# Redesigning a minibinder for a DinB-like protein

The target is a DinB-like domain-containing protein from Bacillales.

Target sequence: MSHTKIDIRHYLAIYEQLKQAIEGLTEDELRWKEAPEKWSVTEVLSHLADHNLVVSFRIREILSGSTARLPGFSQDAWVSNTKANEGSVAEILRVYQALLSYNSELFGRLSEDDWQKSGVQVNGKTVRLADVVQAFIDHVQLHLAQIDRIKQALAEDK

Starting binder sequence: SKERLLMMLDDMGADALADVADRQAREHGPRGSERLRRLSREVRRAVERYERAARRRARRGRDDPEARAEQERAYEEVKRRFREFLGSL

In silico complex, binder last:
């Protein structure tokens, strides 16, 4: 098992997985919150877009040779302070797909040496570009599971 | 893998970290180990403390420096407990 191997097919499949995960949900169901402190499906999707923005920046910082620490972000503060639950899922998904497409075209131009380039995370740990992209894919999968849990809670609430 | 979960730690919200710990504890056998389940519950309890801190900050105002600091400390505690859970896998 190689830590440098990227599963680009999983990257390219993300958008359809997200569309399938929310298929059939009404706007009210997308915004439904199990509790005030828990995220709705809309808020999870907004967080995924936020994460894609930050990771897209990290990718380019690594490729540029920057020695600056790769940025983090305050997930709960971004979701709450941008009023994410009032947002449009259609616009969120449109931006998300555009970022995936833009990055996938970039990946197609990268050599093996590019994938081995590295940066330093907020916590001081060195990470390679290949690991950053694979972690992005894995992070989306964890949030797809979160969306499934929210949908189960919604069904039980009815 | 454990390494990728550590990489994602700072990108995950508190409730999502608890969900991950719960799933990982269940996947370590038909019933999971008692130690892993206990550590997973400790992550969940830290998330509950974080959620209470978040509610307190909402009542006092998002810019209240004491409420903000309390919430930030509670989130760091969630991450600390999650790292302890991962170390036991």
């Amino acid at each position: 098992m190689s830590h440098t191997k990227i599963d680009i097919r999983h990257y390219l499949a993300i958008y359809e997985q997200l569309k399938q995960a929310i298929e059939g949900l009404t706007e009210d169901e997308l915004r439904w919150k199990e509790a005030p402190e828990k995220w709705s499906v809309t808020e999870v999707l907004s967080h995924l877009a936020d994460h894609n923005l930050v990771v897209s920046f990290r990718i380019r910082e690594i490729l540029s040779g920057s020695t600056a620490r790769l940025p983090g972000f305050s997930q709960d503060a971004w979701v709450s302070n941008t009023k994410a639950n009032e947002g449009s899922v259609a616009e969120i998904l449109r931006v998300y797909q555009a970022l995936l497409s833009y990055n996938s075209e970039l990946f197609g131009r990268l050599s093996e040496d590019d994938w081995q380039k590295s940066g330093v995370q907020v916590n001081g740990k060195t990470v390679r570009l290949a690991d950053v992209v694979q972690a992005f894919i894995d992070h989306v999968q964890l949030h797809l599971a979160q969306i499934d849990r929210i949908k189960q809670a919604l069904a039980e609430d009815k | 893998s454990k390494e990728r979960l550590l990489m994602m730690l700072d990108d995950m919200g508190a409730d999502a970290l608890a969900d991950v710990a719960d799933r990982q504890a269940r996947e370590h056998g038909p019933r999971g180990s008692e130690r892993l389940r206990r550590l997973s519950r400790e992550v969940r309890r830290a998330v509950e403390r974080y959620e209470r801190a978040a509610r307190r900050r909402a009542r006092r105002g998002r810019d209240d420096p004491e409420a903000r600091a309390e919430q930030e400390r509670a989130y760091e505690e969630v991450k600390r407990r999650f790292r302890e859970f991962l170390g036991s896998l």

All structures and changes in binding described here are predictions rather than measurements.

## 1. Arg55 to Tyr

Changing Arg55 to Tyr in the binder's third helix is expected to make little difference. A salt bridge with target Glu37 gives way to packing against target Pro36, and binder Asp10 loses a backbone hydrogen bond to target Gln75. The gain and losses may roughly cancel. The starting design remains the parent, on which the next mutant is built.

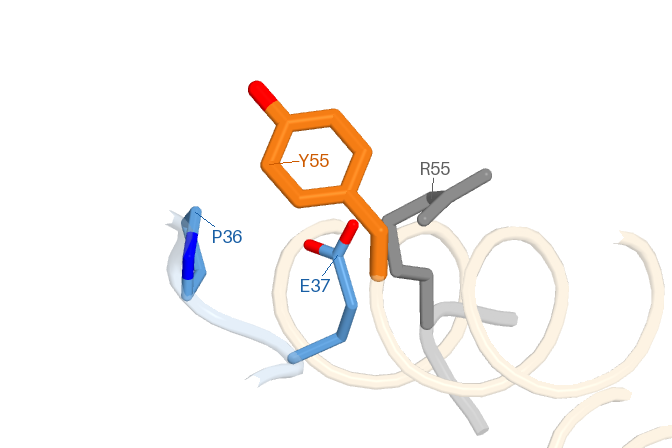
Arg55 to Tyr, with the old side chain gray, the new one orange, and target Pro36 and Glu37 blue. Only one of the repeated predictions is pictured each time, with dashes for its possible hydrogen bonds; the text counts only contacts that most of the models share.

## 2. Asp11 to Leu

The mutant carrying Asp11 to Leu, in helix 1, scores far below the parent and has no reliable bound pose. On the target, the aspartate forms a salt bridge with Arg58, hydrogen-bonds to His51 and lies against Phe73, while its backbone bonds to His47, Gln75 and His139. Leucine is similarly shaped but nonpolar, so it probably leaves Arg58 and His51 without a partner.

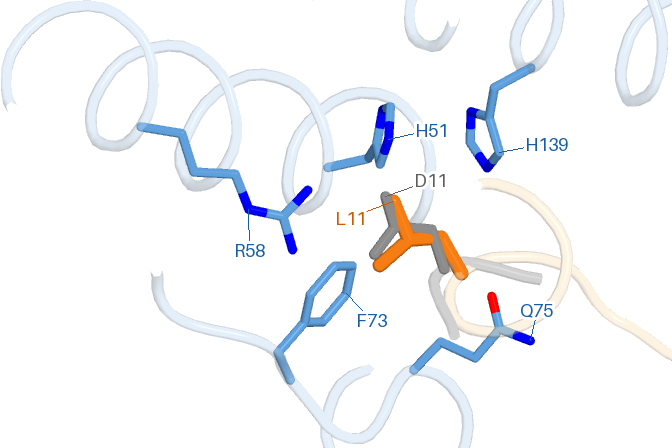
Asp11 to Leu among target His51, Arg58, Phe73, Gln75 and His139.

## 3. Ala14 to Glu

In helix 2, Ala14 to Glu is favored by the calculation. Alanine has no consistent partner, whereas Glu14 hydrogen-bonds through its backbone to target Asp76. Because both side chains are acidic, the benefit may come from backbone positioning. Elsewhere, binder Met7 moves from target Asp131 toward Gln121 and Val132, and binder Tyr50 loses its hydrogen bond to Asp76. This mutant becomes the parent.

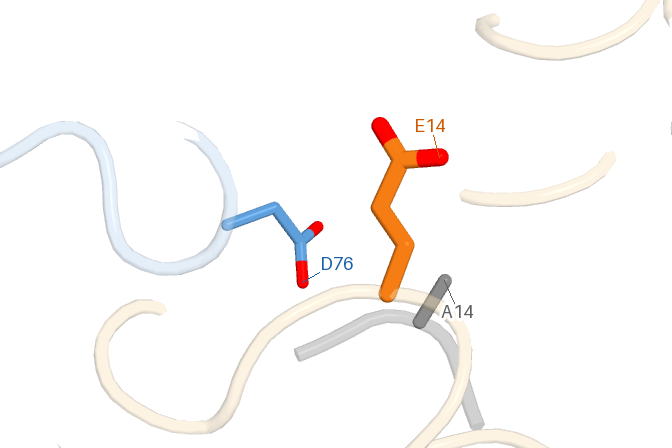
Ala14 to Glu beside target Asp76.

## 4. Glu34 to Pro

The substitution Glu34 to Pro, in helix 3, is expected to help. Neither residue makes lasting contact with the target, so there is no direct explanation. Binder Ala54 now meets target Glu37, and binder Asp19 no longer rests against target Arg149, perhaps because the rigid proline adjusts how the helices sit. Pro34 is carried forward.

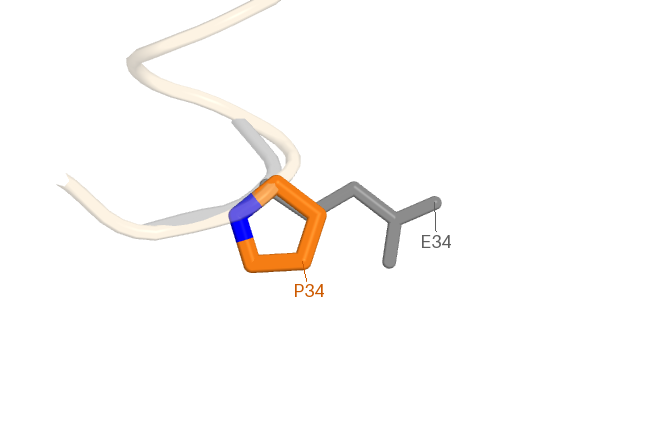
Glu34 to Pro, with the old binder superimposed on the new pose and no target residue nearby.

## 5. Asp11 to His and Arg55 to Ala

Together, Asp11 to His and Arg55 to Ala are strongly disfavored, and the binder cannot be placed with confidence. Arg55 only grazes target Glu37 in this parent, while Asp11 pairs with target Arg58. Replacing that carboxylate with a bulkier, mostly neutral ring is the likelier cause, although the two effects are not separated.

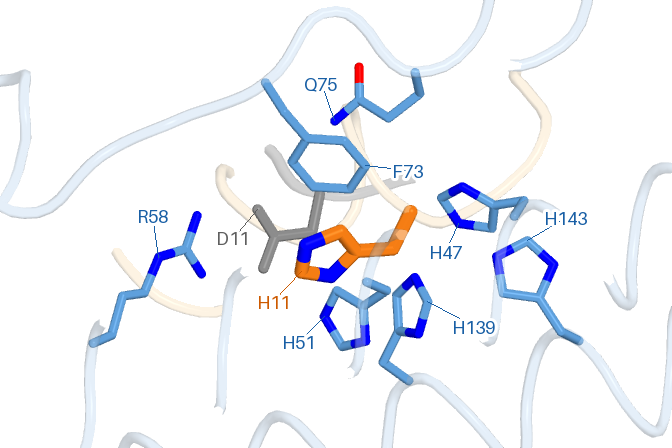
Asp11 to His, overlaid on the parent's pose near target His47, His51, Arg58, His139 and His143.

## 6. Met7 to Gln and Arg23 to Trp

Combining Met7 to Gln in helix 1 with Arg23 to Trp in helix 2 is expected to hurt greatly. Methionine nestles against target Gln121, Val127 and Val132, a largely nonpolar patch that the polar glutamine only skims. At position 23, contact shifts from target Arg149 to Leu142. Either substitution could be responsible, and new contacts from binder Asp15 to target Lys38 and Trp39 evidently do not compensate.

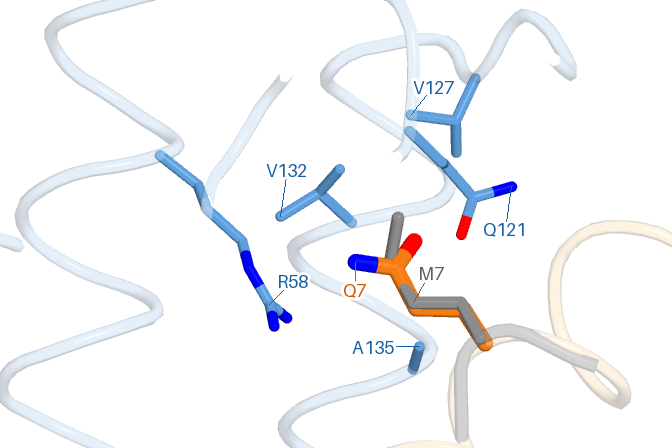
Met7 to Gln with target Arg58, Gln121, Val127, Val132 and Ala135.

## 7. Met8 to Val and Asp11 to Glu

With Met8 to Val and Asp11 to Glu, both in helix 1, the mutant scores above the parent. Valine retains contact with target Asp138 and His139, adds Ala135, and gives up Leu142, which binder Leu9 now reaches. Glu11 preserves the salt bridge to target Arg58, though binder Arg4 loses its own to Asp138. The compact valine may let the helix seat better, but the gain belongs to the pair, and both are kept.

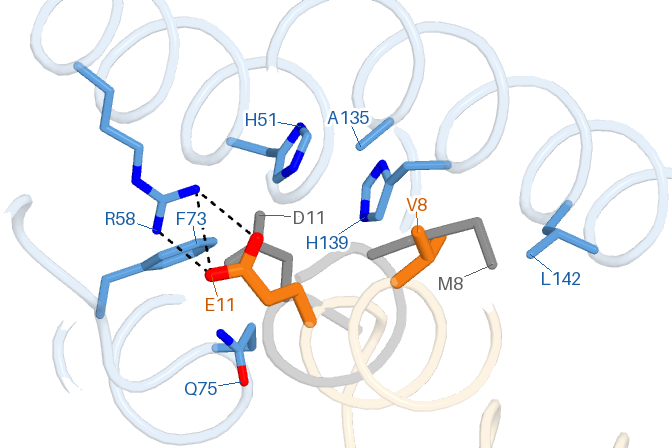
Met8 to Val and Asp11 to Glu near target His51, Arg58, Ala135, His139 and Leu142.

## 8. Gly13 to Tyr and Asp15 to Leu

The calculation strongly disfavors Gly13 to Tyr with Asp15 to Leu and finds no dependable complex. Gly13, in the loop before helix 2, brushes target Trp39, Gln75 and Asp76, where an aromatic ring may not fit. Leucine also cannot reproduce the salt bridge from Asp15 to target Lys38. Either change might suffice.

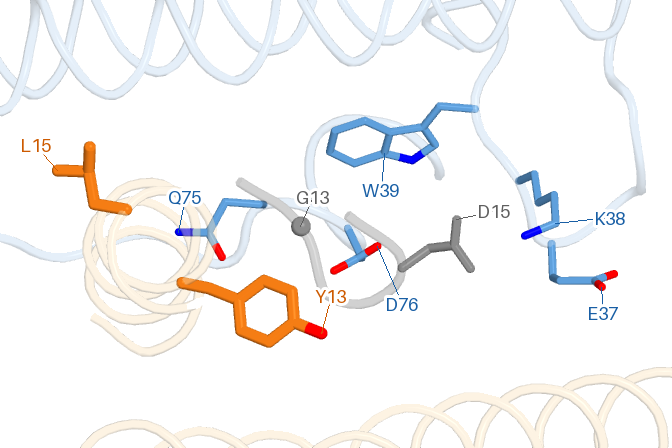
Gly13 to Tyr and Asp15 to Leu, overlaid on the parent's pose with target Glu37, Lys38, Trp39, Gln75 and Asp76.

## 9. Glu11 to Asp and Glu42 to Ile

A mutant with Glu11 to Asp and Glu42 to Ile scores about level with the parent, which is retained. Aspartate keeps the salt bridge to target Arg58 and recovers its contacts with target His51, Phe73 and Gln75. Position 42, in helix 3, has no steady partner either way. Both acids therefore seem suitable at position 11, suggesting indirectly that Val8 supplies the gain in mutant 7.

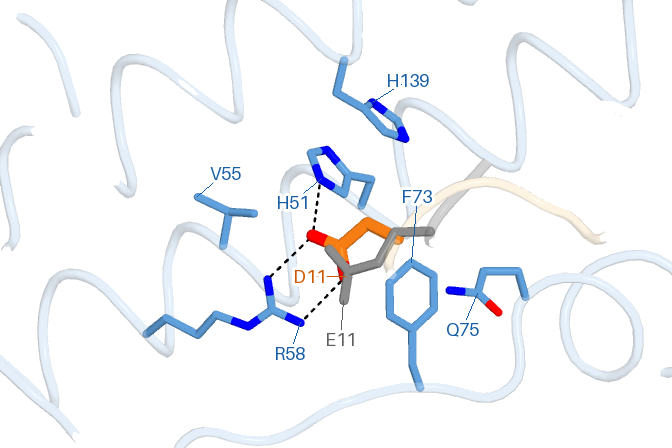
Glu11 to Asp among target His51, Val55, Arg58, Phe73, Gln75 and His139.

## 10. Glu11 to Gln and Arg62 to Gln

Pairing Glu11 to Gln with the loop substitution Arg62 to Gln is expected to hurt severely. Gln11 hydrogen-bonds to target His51 and Arg58, but its neutral amide cannot form a salt bridge. Gln62 keeps a hydrogen bond to target Ser80 while losing the packing there. The missing charge at position 11 is the more plausible cause, though position 62 may contribute.

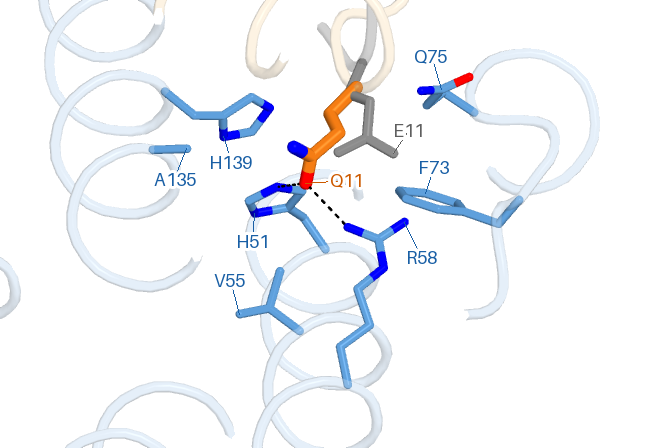
Glu11 to Gln near target His51, Arg58, Gln75 and His139.

## 11. Gly13 to Pro

Changing Gly13 to Pro gives a mutant that scores far below the parent, with no well-defined binding pose. The glycine contacts the target only lightly, so its value probably lies in its small size and flexibility. Proline, like tyrosine earlier, may crowd the site or prevent the turn between the binder's first two helices.

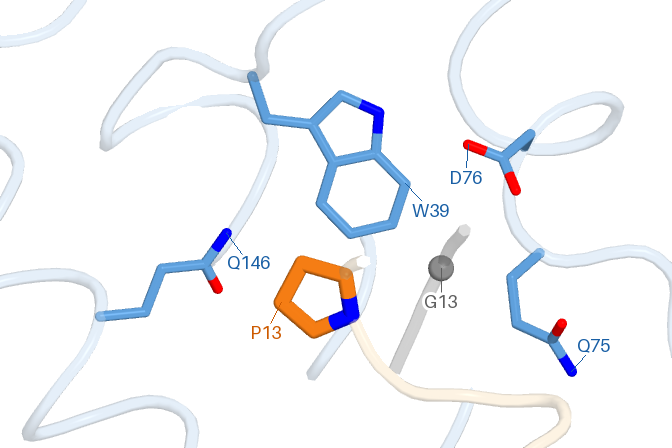
Gly13 to Pro, overlaid on the parent's pose with target Trp39, Gln75, Asp76 and Gln146.

## 12. Glu11 to Gly

Glu11 to Gly is heavily disfavored by the calculation, leaving the binder's placement uncertain. Glycine could in principle retain the backbone hydrogen bonds to target His47 and His139, but it offers no charge to target Arg58 and may loosen helix 1. The result again points to a need for a carboxylate.

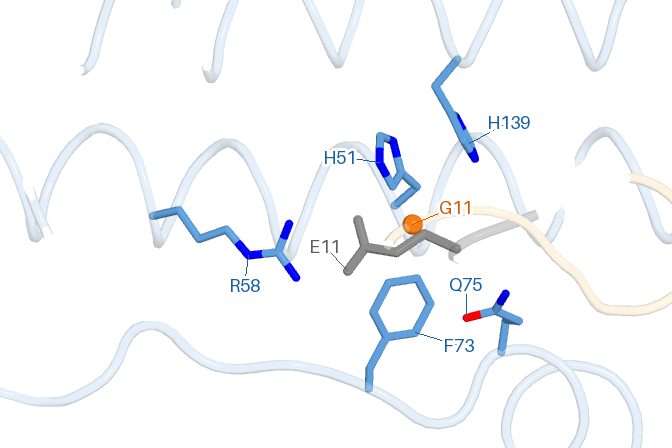
Glu11 to Gly among target His51, Arg58, Phe73, Gln75 and His139.

## 13. Arg23 to Glu

The charge reversal Arg23 to Glu is expected to hurt. Arg23 lies against target Arg149, so an acid might seem a better match, yet the glutamate forms no stable target contact. Arginines can stack despite their like charges, and the shorter side chain may lose that packing without gaining a salt bridge.

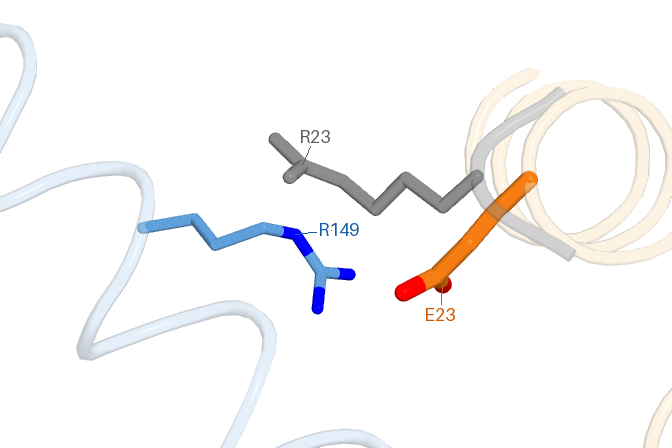
Arg23 to Glu beside target Arg149.

## 14. Glu3 to Leu and Arg62 to Gln

Glu3 to Leu, in helix 1, combined with Arg62 to Gln scores below the parent. Position 3 loses a faint contact with target Lys125, and Gln62 this time does not hold target Ser80. Either loss may matter. The drop is smaller than in mutant 10, which shares Gln62, supporting the inference that Gln11 does much of the damage there.

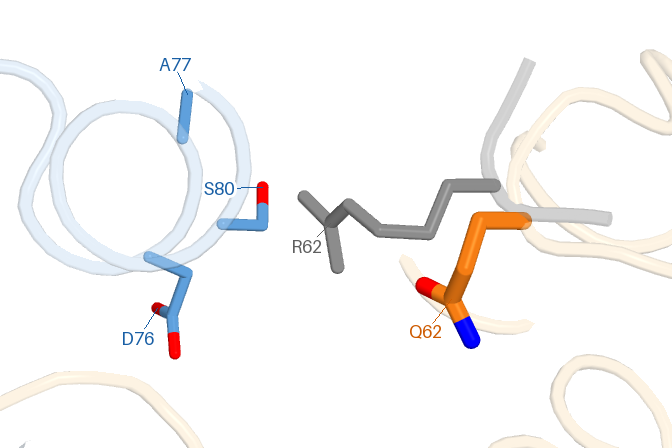
Arg62 to Gln with target Asp76, Ala77 and Ser80.

## 15. Arg55 to Lys

The calculation neither favors nor disfavors Arg55 to Lys, so the parent stands. Both side chains are positive and only just reach target Glu37. Along with the earlier tyrosine result, this suggests a tolerant position at the edge of the interface.

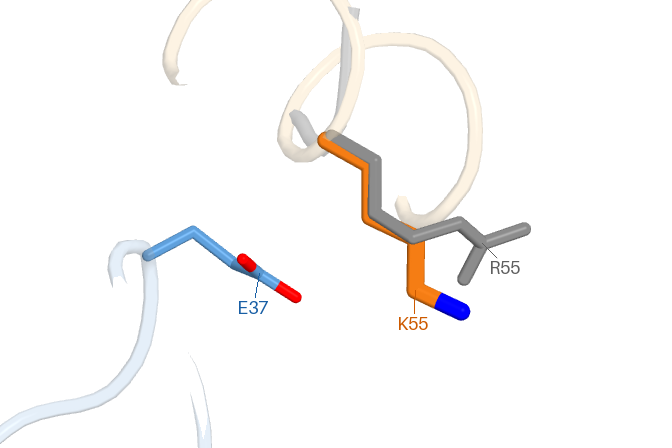
Arg55 to Lys beside target Glu37.

## The resulting design and the target's preferences

The best design is mutant 7, which carries Met8 to Val, Asp11 to Glu, Ala14 to Glu and Glu34 to Pro. It scores far above the starting binder, and its interface is predicted with confidence.

Final binder sequence: SKERLLMVLDEMGEDALADVADRQAREHGPRGSPRLRRLSREVRRAVERYERAARRRARRGRDDPEARAEQERAYEEVKRRFREFLGSL

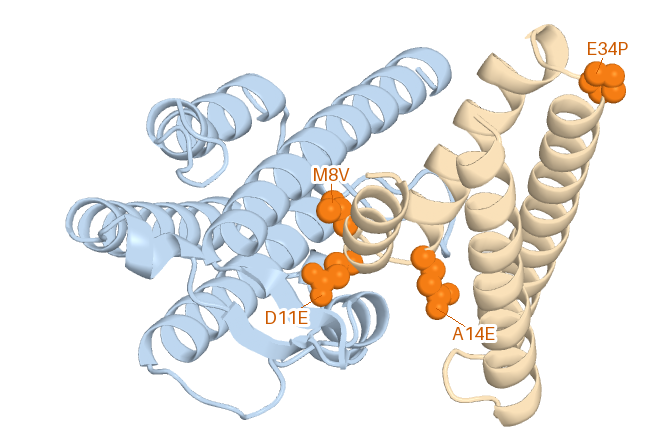
The final complex, with the target pale blue, the binder pale orange and the substituted side chains as orange spheres.

Most clearly, the predictions favor Asp or Glu at binder position 11, pairing with target Arg58 while the backbone bonds to target His47 and His139. Nearby they favor nonpolar side chains: binder Val8, Leu9 and Met12 cover the target helix from Ala135 to His143. Glycine is preferred at position 13, and Glu14 and Pro34 are favored for less obvious reasons.

In the model, binder Arg4 and Asp15 add salt bridges to target Asp131 and Lys38, and binder Arg23 and Arg62 rest against target Arg149 and Ser80. Of these four, only Arg23 is tested alone. The predictions argue against an uncharged residue at position 11, proline and probably bulky residues at 13, and glutamate at 23, however attractive that charge pairing looks.